Designing a minibinder for the ribonuclease P protein component

The target is the ribonuclease P protein component from Candidatus Amoebophilus.

Target sequence: MRHTFKAYERLKSEKLIQQLFEQGKMVRDLYPLRLIYLPCNKNIISHHQVLFSVPKKKVKHAVDRNAIKRKMREAYRLHKHLLISRPANPIYFLLAYVYVANDQTTNFEIIQKKVLKGIQQINNVLSRVHF

Starting binder: MIYTKEEVLKIIKEVLPDKESALLQARALLNIVKEGYFEIFEDIYETLKEDPDVDERDLKVLKARYEILKRFKGYKEESAKILEEIIEELEKEQ

Modelled complex:
């Protein structure tokens, strides 16, 4: 399986971020991460869009923030194919993963586990949606 | 201390003068206040303002939203009432 992450998968549009905060849902129990997500139909977006945030107030040095951000992005790249899909009526997601711990470093295994848990929780919620 | 309804509406309309966009921003602000999402929005805004690929026009809108939320911090009930009044007023426009 080819695991790519292209520039068009980056969530950066003000309008889409506005929709995410207007209608999005928070996934709980992902420490050291938080996740807010919004399922969208193909009329709104044609691919998943994600942002990764590591705030300066939590992680002081840019090298450490970039390292954590890279780990979140890599974990997402490897697991995004597991997001629930419906071939006849495709669903695409707006997602924001935010690092919320004060730890200046966090290993990839921890970040990967929580990125994957976020995807699994989205799938659990949406698998209960009936026709 | 906190912004008045008229001050908030002015800030919104300066960056999003059309009714539909202003209404969507007011609704997003209300949801952030009600759900307690200020810190996650602040964190995301701080990340995006450092990103050279983010459109400067988009950053202006996000900055306006952040400035309103900063003044509303700690005033959940008053802030929600102001935003509900703004939404009602915008819905009545033409």
């Amino acid at each position: 399986m080819r695991h790519t992450f292209k520039a068009y998968e980056r969530l950066k549009s003000e309008k889409l971020i506005q929709q995410l905060f207007e209608q999005g849902k928070m996934v709980r129990d992902l420490y050291p991460l938080r996740l807010i997500y919004l399922p969208c139909n193909k009329n709104i977006i044609s691919h998943h869009q994600v942002l990764f945030s590591v705030p300066k107030k939590k992680v002081k040095h840019a090298v450490d923030r970039n390292a954590i951000k890279r780990k979140m992005r890599e974990a997402y790249r490897l697991h995004k194919h597991l997001l629930i899909s419906r071939p006849a009526n495709p669903i695409y997601f707006l997602l924001a993963y935010v690092y919320v711990a004060n730890d200046q470093t966090t290993n990839f295994e921890i970040i990967q586990k929580k990125v994957l848990k976020g995807i699994q929780q989205i799938n659990n919620v949406l698998s209960r949606v009936h026709f | 201390m906190i912004y008045t309804k008229e001050e908030v509406l002015k800030i919104i309309k300066e960056v999003l003068p059309d009714k539909e966009s202003a209404l969507l921003q007011a609704r997003a602000l209300l949801n952030i206040v009600k759900e307690g999402y200020f810190e996650i929005f602040e964190d995301i805004y701080e990340t995006l303002k450092e990103d050279p690929d983010v459109d400067e026009r988009d950053l202006k809108v996000l900055k306006a939203r952040y400035e309103i939320l900063k003044r509303f911090k700690g005033y959940k009930e008053e802030s929600a009432k102001i935003l509900e009044e703004i939404i009602e007023e915008l819905e009545k426009e033409q």

Every structure and binding outcome here is a computational prediction, and none comes from an assay.

The binder's I40, in helix 3, rests against the target's F21, M26, I36 and V98, while its L48 and V54 only graze the target. Would I40M+L48F+V54L improve on the starting design? No, it is a predicted setback. M40 leaves the target's F21 and M26 and reaches R34, L35 and A96, and F48 meets the target's I17 and L51. Leaving F21 may be costly, but no mutation is tested alone. The starting design remains the current lead.

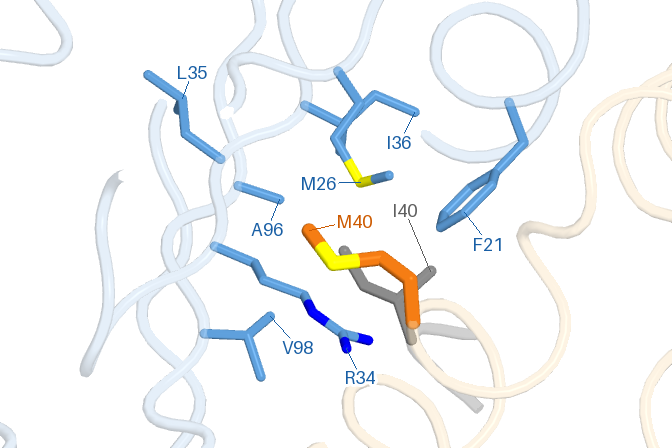
I40M beside the target's F21, M26, I36 and V98, with the old side chain gray, the new one orange and target residues blue. Only one of the repeated predictions is pictured each time, with dashes for its possible hydrogen bonds; the discussion ignores those that don't recur across predictions.

Say we engineer E35Q+E39D+A80K into the binder, at positions with no lasting target contact. Gain, loss or no real change? A predicted gain, and this mutant becomes the current lead. The binder shifts its pose, and D39 settles against the target's P55 and K57, while Q35 and K80 stay clear. An acid near a lysine is plausibly favorable, though the credit belongs to the set.

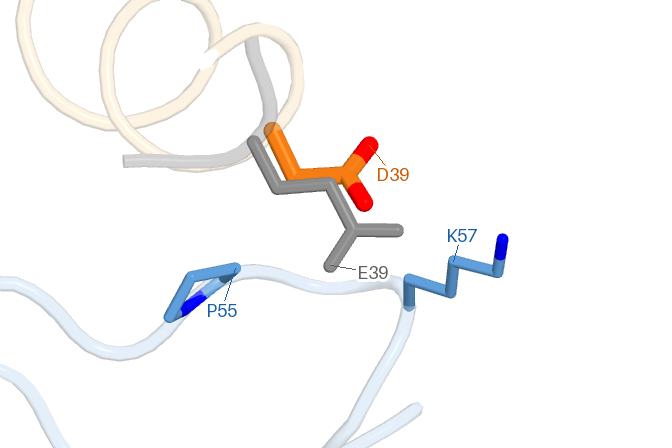
E39D with the target's P55 and K57, the old binder overlaid on the new pose.

The binder's Y37, in helix 3, now touches only the target's F21, and its I2 touches nothing. Is I2M+Y37W deleterious? No, it is predicted to be advantageous, and both mutations are carried forward. W37 spreads across the target's F21, K25, M26 and I36, although D39 loses its contacts. Since M2 stays off the interface, the likelier cause is the larger ring covering more of this mostly nonpolar patch.

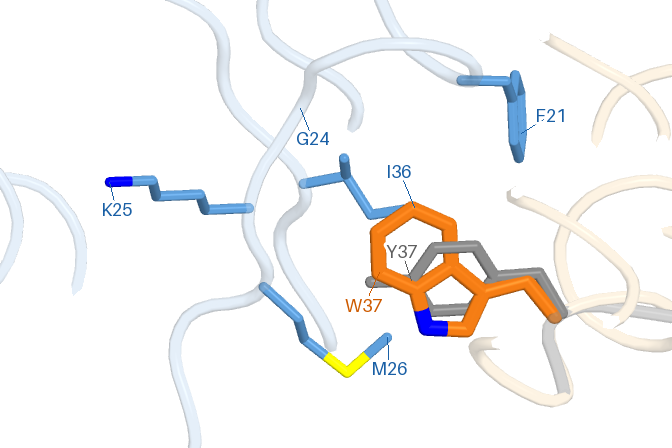
Y37W with the target's F21, K25, M26 and I36, the old binder overlaid on the new pose.

In helix 4, the binder's L62 lies against the target's E14 and I17. Does L62V reduce the binder's hold? Yes, the predicted hold is far weaker. V62 still touches the target's E14 but no longer reaches I17, suggesting that this position needs leucine's length to make its hydrophobic contact.

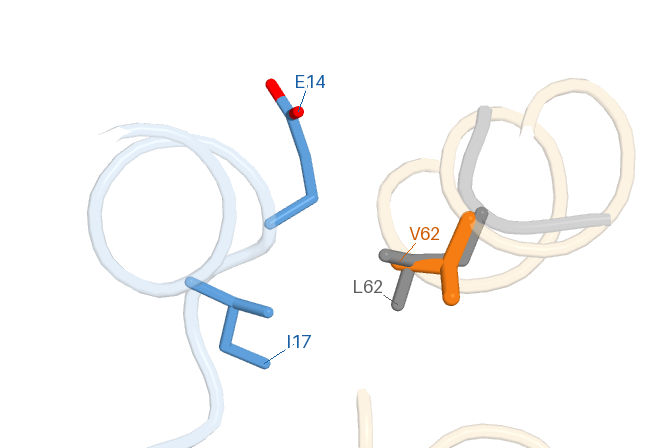
L62V with the target's E14 and I17.

The binder's E42 forms a salt bridge with the target's K57. Does E42Q+L62F, which also changes the leucine against the target's E14 and I17, improve or spoil binding? It is expected to spoil it. F62 keeps both neighbors, but neutral Q42 only brushes the target's K57, and the binder's E50 loses its bridge to the target's K56. Lost charge pairing or an ill-fitting ring could be responsible.

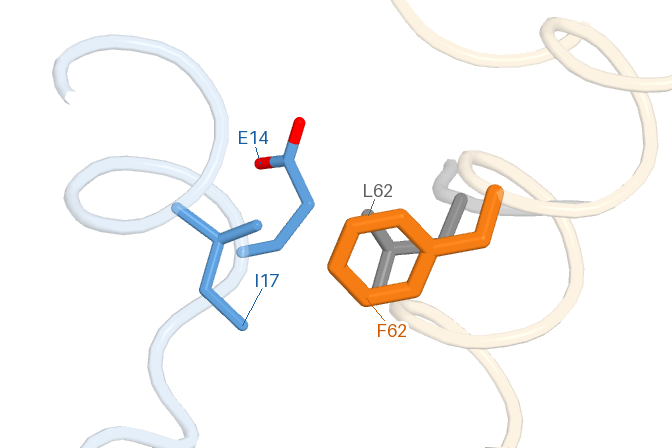
L62F with the target's E14 and I17.

The binder's L24 has a backbone hydrogen bond with the target's Q18, and its V61 sits beside L62 against the target's E14. Does L24F+V61L+L62I leave binding intact? No, predicted binding is greatly impaired. F24 keeps the bond and adds contact with the target's Q19, and L61 stays on E14. I62, however, misses the target's I17 just as valine did, making it the likeliest culprit.

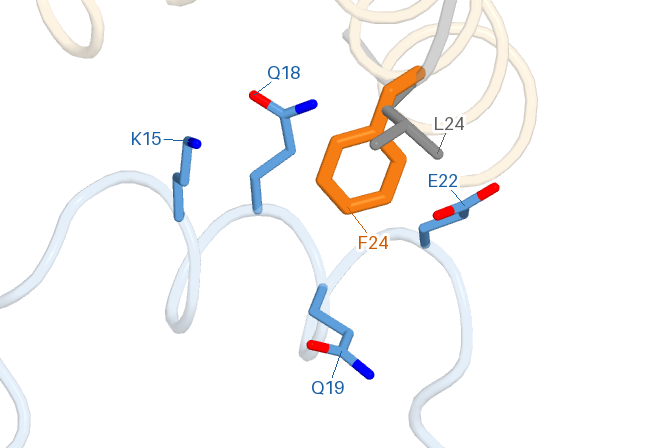
L24F with the target's K15, Q18, Q19 and E22.

Would swapping the current lead for V61T, at the valine touching the target's E14, improve the binder? No, it is predicted to be a lateral change, and it is not kept. T61 makes the same contact. Threonine has nearly valine's shape, and a hydroxyl is probably tolerable beside a charged surface residue.

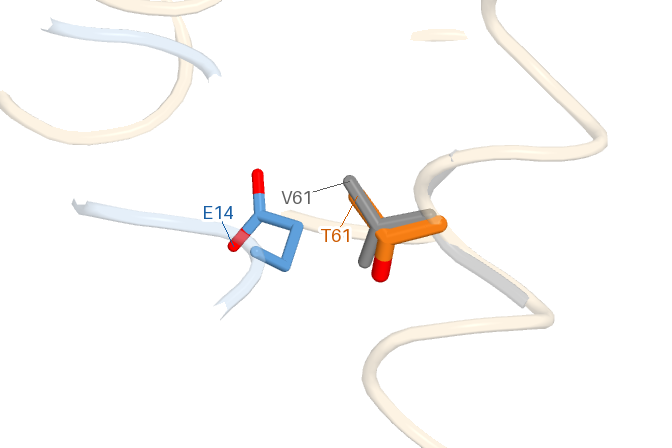
V61T with the target's E14.

Say we put L62Y into the binder, replacing the leucine on the target's E14 and I17. Gain, loss or no real change? A large predicted loss. Y62 keeps those contacts and hydrogen bonds to the target's backbone at K12 and E14, but the binder's I40 comes away from the target's F21. The bulky ring may disturb how the helices sit. With the valine result, this suggests that leucine's particular size and shape matter.

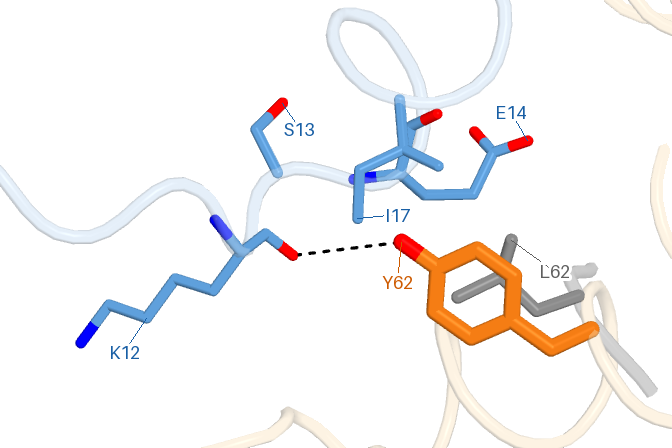
L62Y with the target's K12, S13, E14 and I17.

The binder's I32 touches the target's F21, its V54 skims the target's K12, and its I82 lies off the interface. Is I32V+V54I+I82V deleterious? No, it is predicted to be neutral, and the current lead stays. V32 still reaches the target's F21, and I54 remains marginal. Some polar contacts with the target's E14 and Q18 disappear, but these conservative swaps seem to preserve the essential packing.

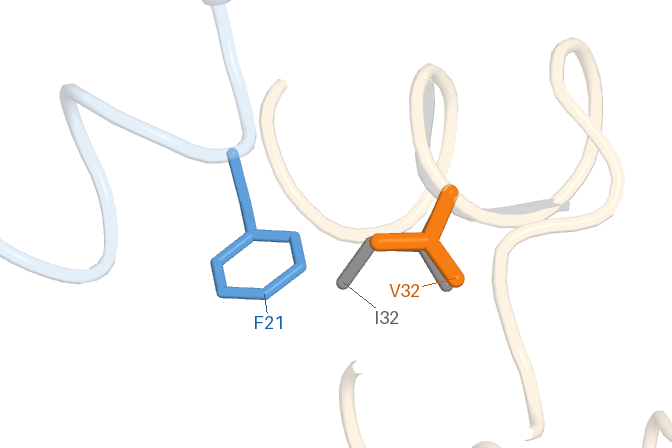
I32V with the target's F21.

The binder's loop residue D51 pairs with the target's R10. Its D58 hydrogen bonds to the backbone of the target's E14, close to that residue's like charge. Does D51G+D58N reduce the hold? Yes, sharply, in the prediction. N58 removes the like charge and adds a bond to the target's K12 backbone, but G51 makes no steady contact. The lost salt bridge and a floppier loop may be to blame, though harm from N58 cannot be excluded.

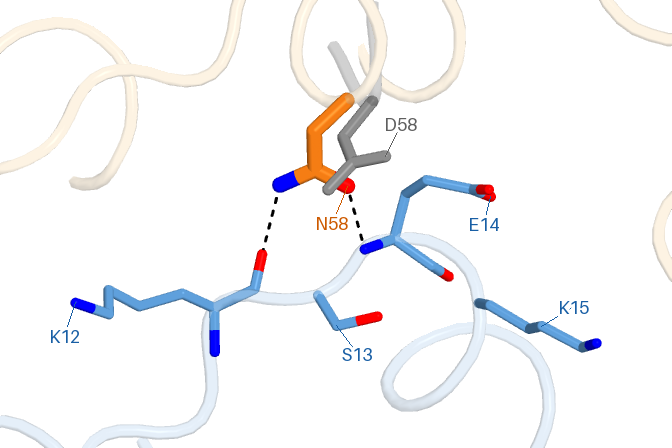
D58N with the target's K12, S13, E14 and K15.

The binder's small A28 fits against the target's Q18 and E22, and its D53 also pairs with the target's R10. Does A28K+D53Q improve or spoil binding? It is modelled to spoil it. K28 gains a salt bridge with the target's E14, while Q53 leaves R10 for the target's K12. The pose shifts, and the binder's N31 loses its bond to the target's F21 backbone. Crowding at position 28 or the missing acid could explain the loss.

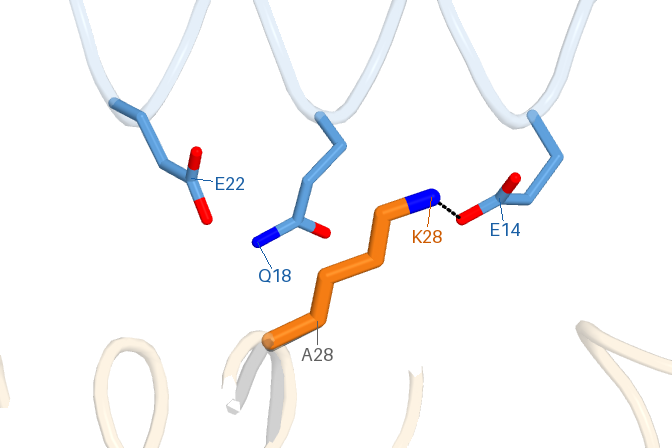
A28K with the target's E14, Q18 and E22, the old binder overlaid on the new pose.

Does D51T alone, at the aspartate paired with the target's R10, leave binding intact? No, it impairs predicted binding. T51 touches the target's K12 but cannot form the salt bridge. Both mutants lacking D51 fare worse, which supports a need for negative charge here.

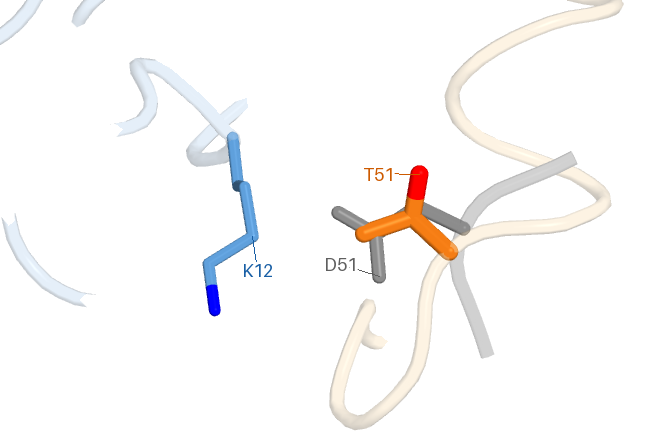
D51T with the target's K12, the old binder overlaid on the new pose.

In helix 3, the binder's F41 leans on the target's F21. Would F41W make a better binder than the current lead? No, it is a predicted setback. W41 adds contact with the target's I17, but the binder's W37 loses the target's K25 and its D43 loses the target's V98. The larger ring may nudge the helix out of place.

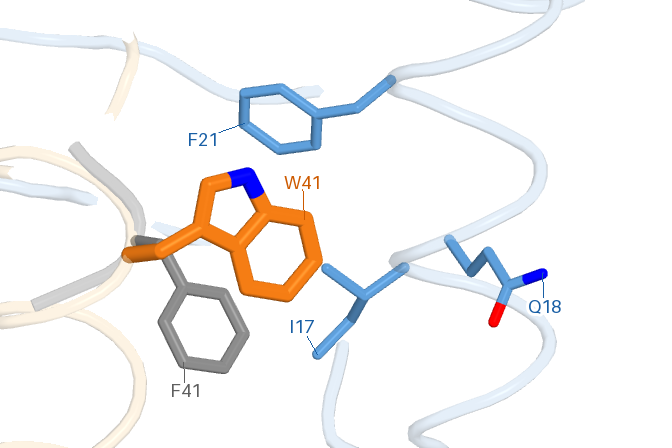
F41W with the target's I17, Q18 and F21, the old binder overlaid on the new pose.

Say we introduce L24I+F41L, where the binder meets the target's Q18 and F21 respectively. Gain, loss or no real change? A large computed loss. I24 touches the target's Q18 without the backbone bond, and L41 still meets F21. Other mutants shed that bond harmlessly, so phenylalanine may simply fit position 41 best. Isoleucine could also suit the helix less well, and the contacts do not settle it.

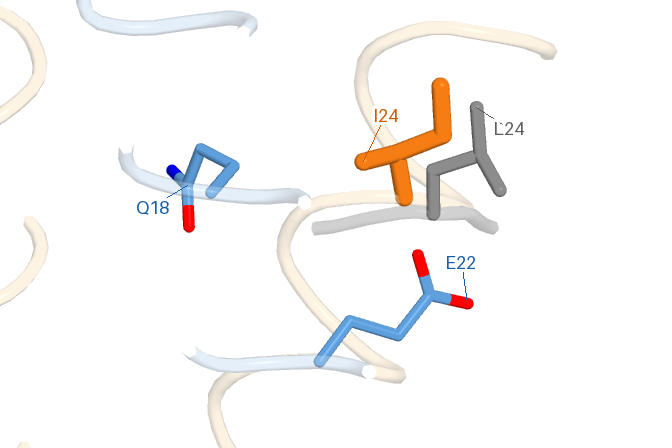
L24I with the target's Q18 and E22.

The binder's T47 packs against and hydrogen bonds to the target's S53, while its M2 and E91 have no stable target contact. Is M2K+T47D+E91K deleterious? Yes, it is predicted to be strongly so. D47 abandons the target's S53 and scarcely reaches K69. Both new lysines stay off the interface, so the lost threonine is the likeliest cause, although added positive charge may also be unwelcome near this basic target.

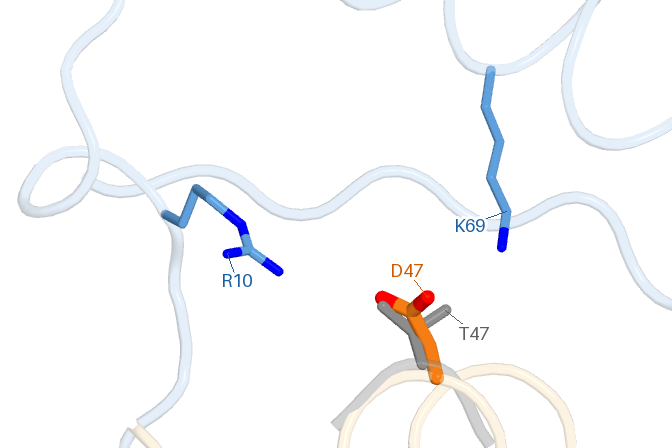
T47D with the target's R10 and K69, the old binder overlaid on the new pose.

The binder's R65, in helix 4, forms a salt bridge with the target's E14 and lies against Q18. Does R65A reduce the hold? No, the predicted hold becomes firmer, and this mutant becomes the current lead. A65 hardly touches the target, while the binder's L24 trades its backbone bond for packing against the target's K15, Q18 and Q19. Similar L24 contacts appear in mutants that bring no gain, so they are not a sufficient explanation. Perhaps the arginine's bulk or charge costs more than its bridge returns.

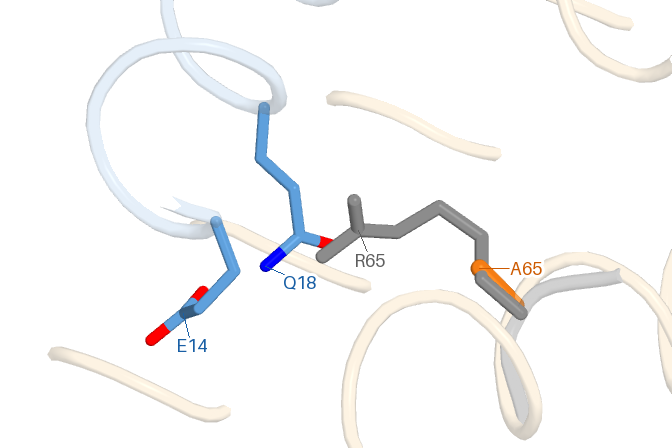
R65A with the target's E14 and Q18.

The binder's R27 rests on the target's E22, its E42 pairs with K57, and its L48 grazes the target's L11 and I17. Does R27N+E42D+L48M improve or spoil binding? It seems to do neither in the prediction, and is not kept. N27 stays on the target's E22, M48 packs against K12 and I17, and the shorter D42 gives up the salt bridge. Either that bridge is dispensable or the new packing offsets its loss.

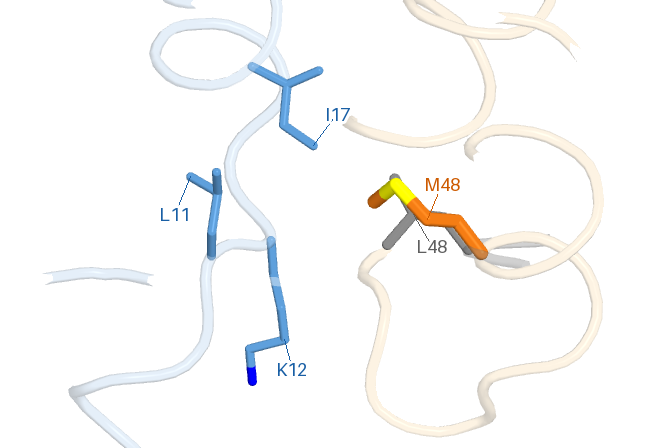
L48M with the target's L11, K12 and I17.

The binder's N31 hydrogen bonds to the target's backbone at F21 and E22, and its I32 touches the target's F21. Does N31A+I32L leave binding intact? Yes, predicted binding is essentially untouched, and the current lead stays. A31 loses the bonds but still touches the target's E22, and L32 stays on F21. Those bonds probably contribute little beyond what water would offer.

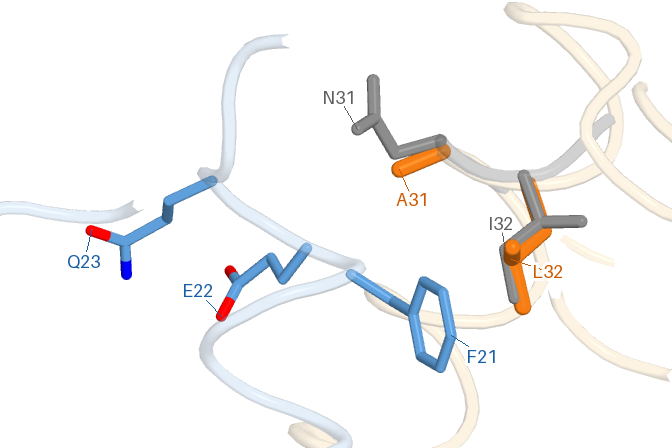
N31A+I32L with the target's F21, E22 and Q23.

The best design overall is I2M+E35Q+Y37W+E39D+R65A+A80K, which has a confidently modelled interface and is predicted to bind far better than the starting design.

Final binder: MMYTKEEVLKIIKEVLPDKESALLQARALLNIVKQGWFDIFEDIYETLKEDPDVDERDLKVLKAAYEILKRFKGYKEESKKILEEIIEELEKEQ

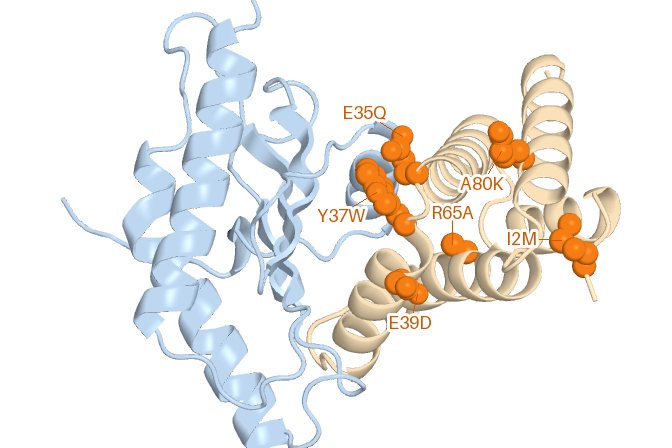
The final complex, with the target pale blue, the binder pale orange and the side chains that differ from the start shown as orange spheres.

The predictions favor a well-fitted hydrophobic cover over the target's F21 and its neighbors, built from the binder's W37, I40, F41 and I44, with L62 reaching the target's I17. Position 37 appears to welcome a large ring, whereas 41 does best as phenylalanine and 62 as leucine. Around this core, they favor threonine at binder position 47 for the target's S53, and acids facing the target's basic residues: D51 most clearly, with D53, for R10, and probably D43 for K57. Alanine is preferred to arginine at binder position 65, while positions 27, 31, 32 and 61 tolerate the modest changes tried.

The predictions argue against shortening or enlarging L62, enlarging F41, removing the acids near the target's R10, or placing a charge at binder position 47. They also caution against judging a mutation by its new contacts alone, since added bonds can accompany weaker predicted binding and a lost salt bridge can accompany a gain.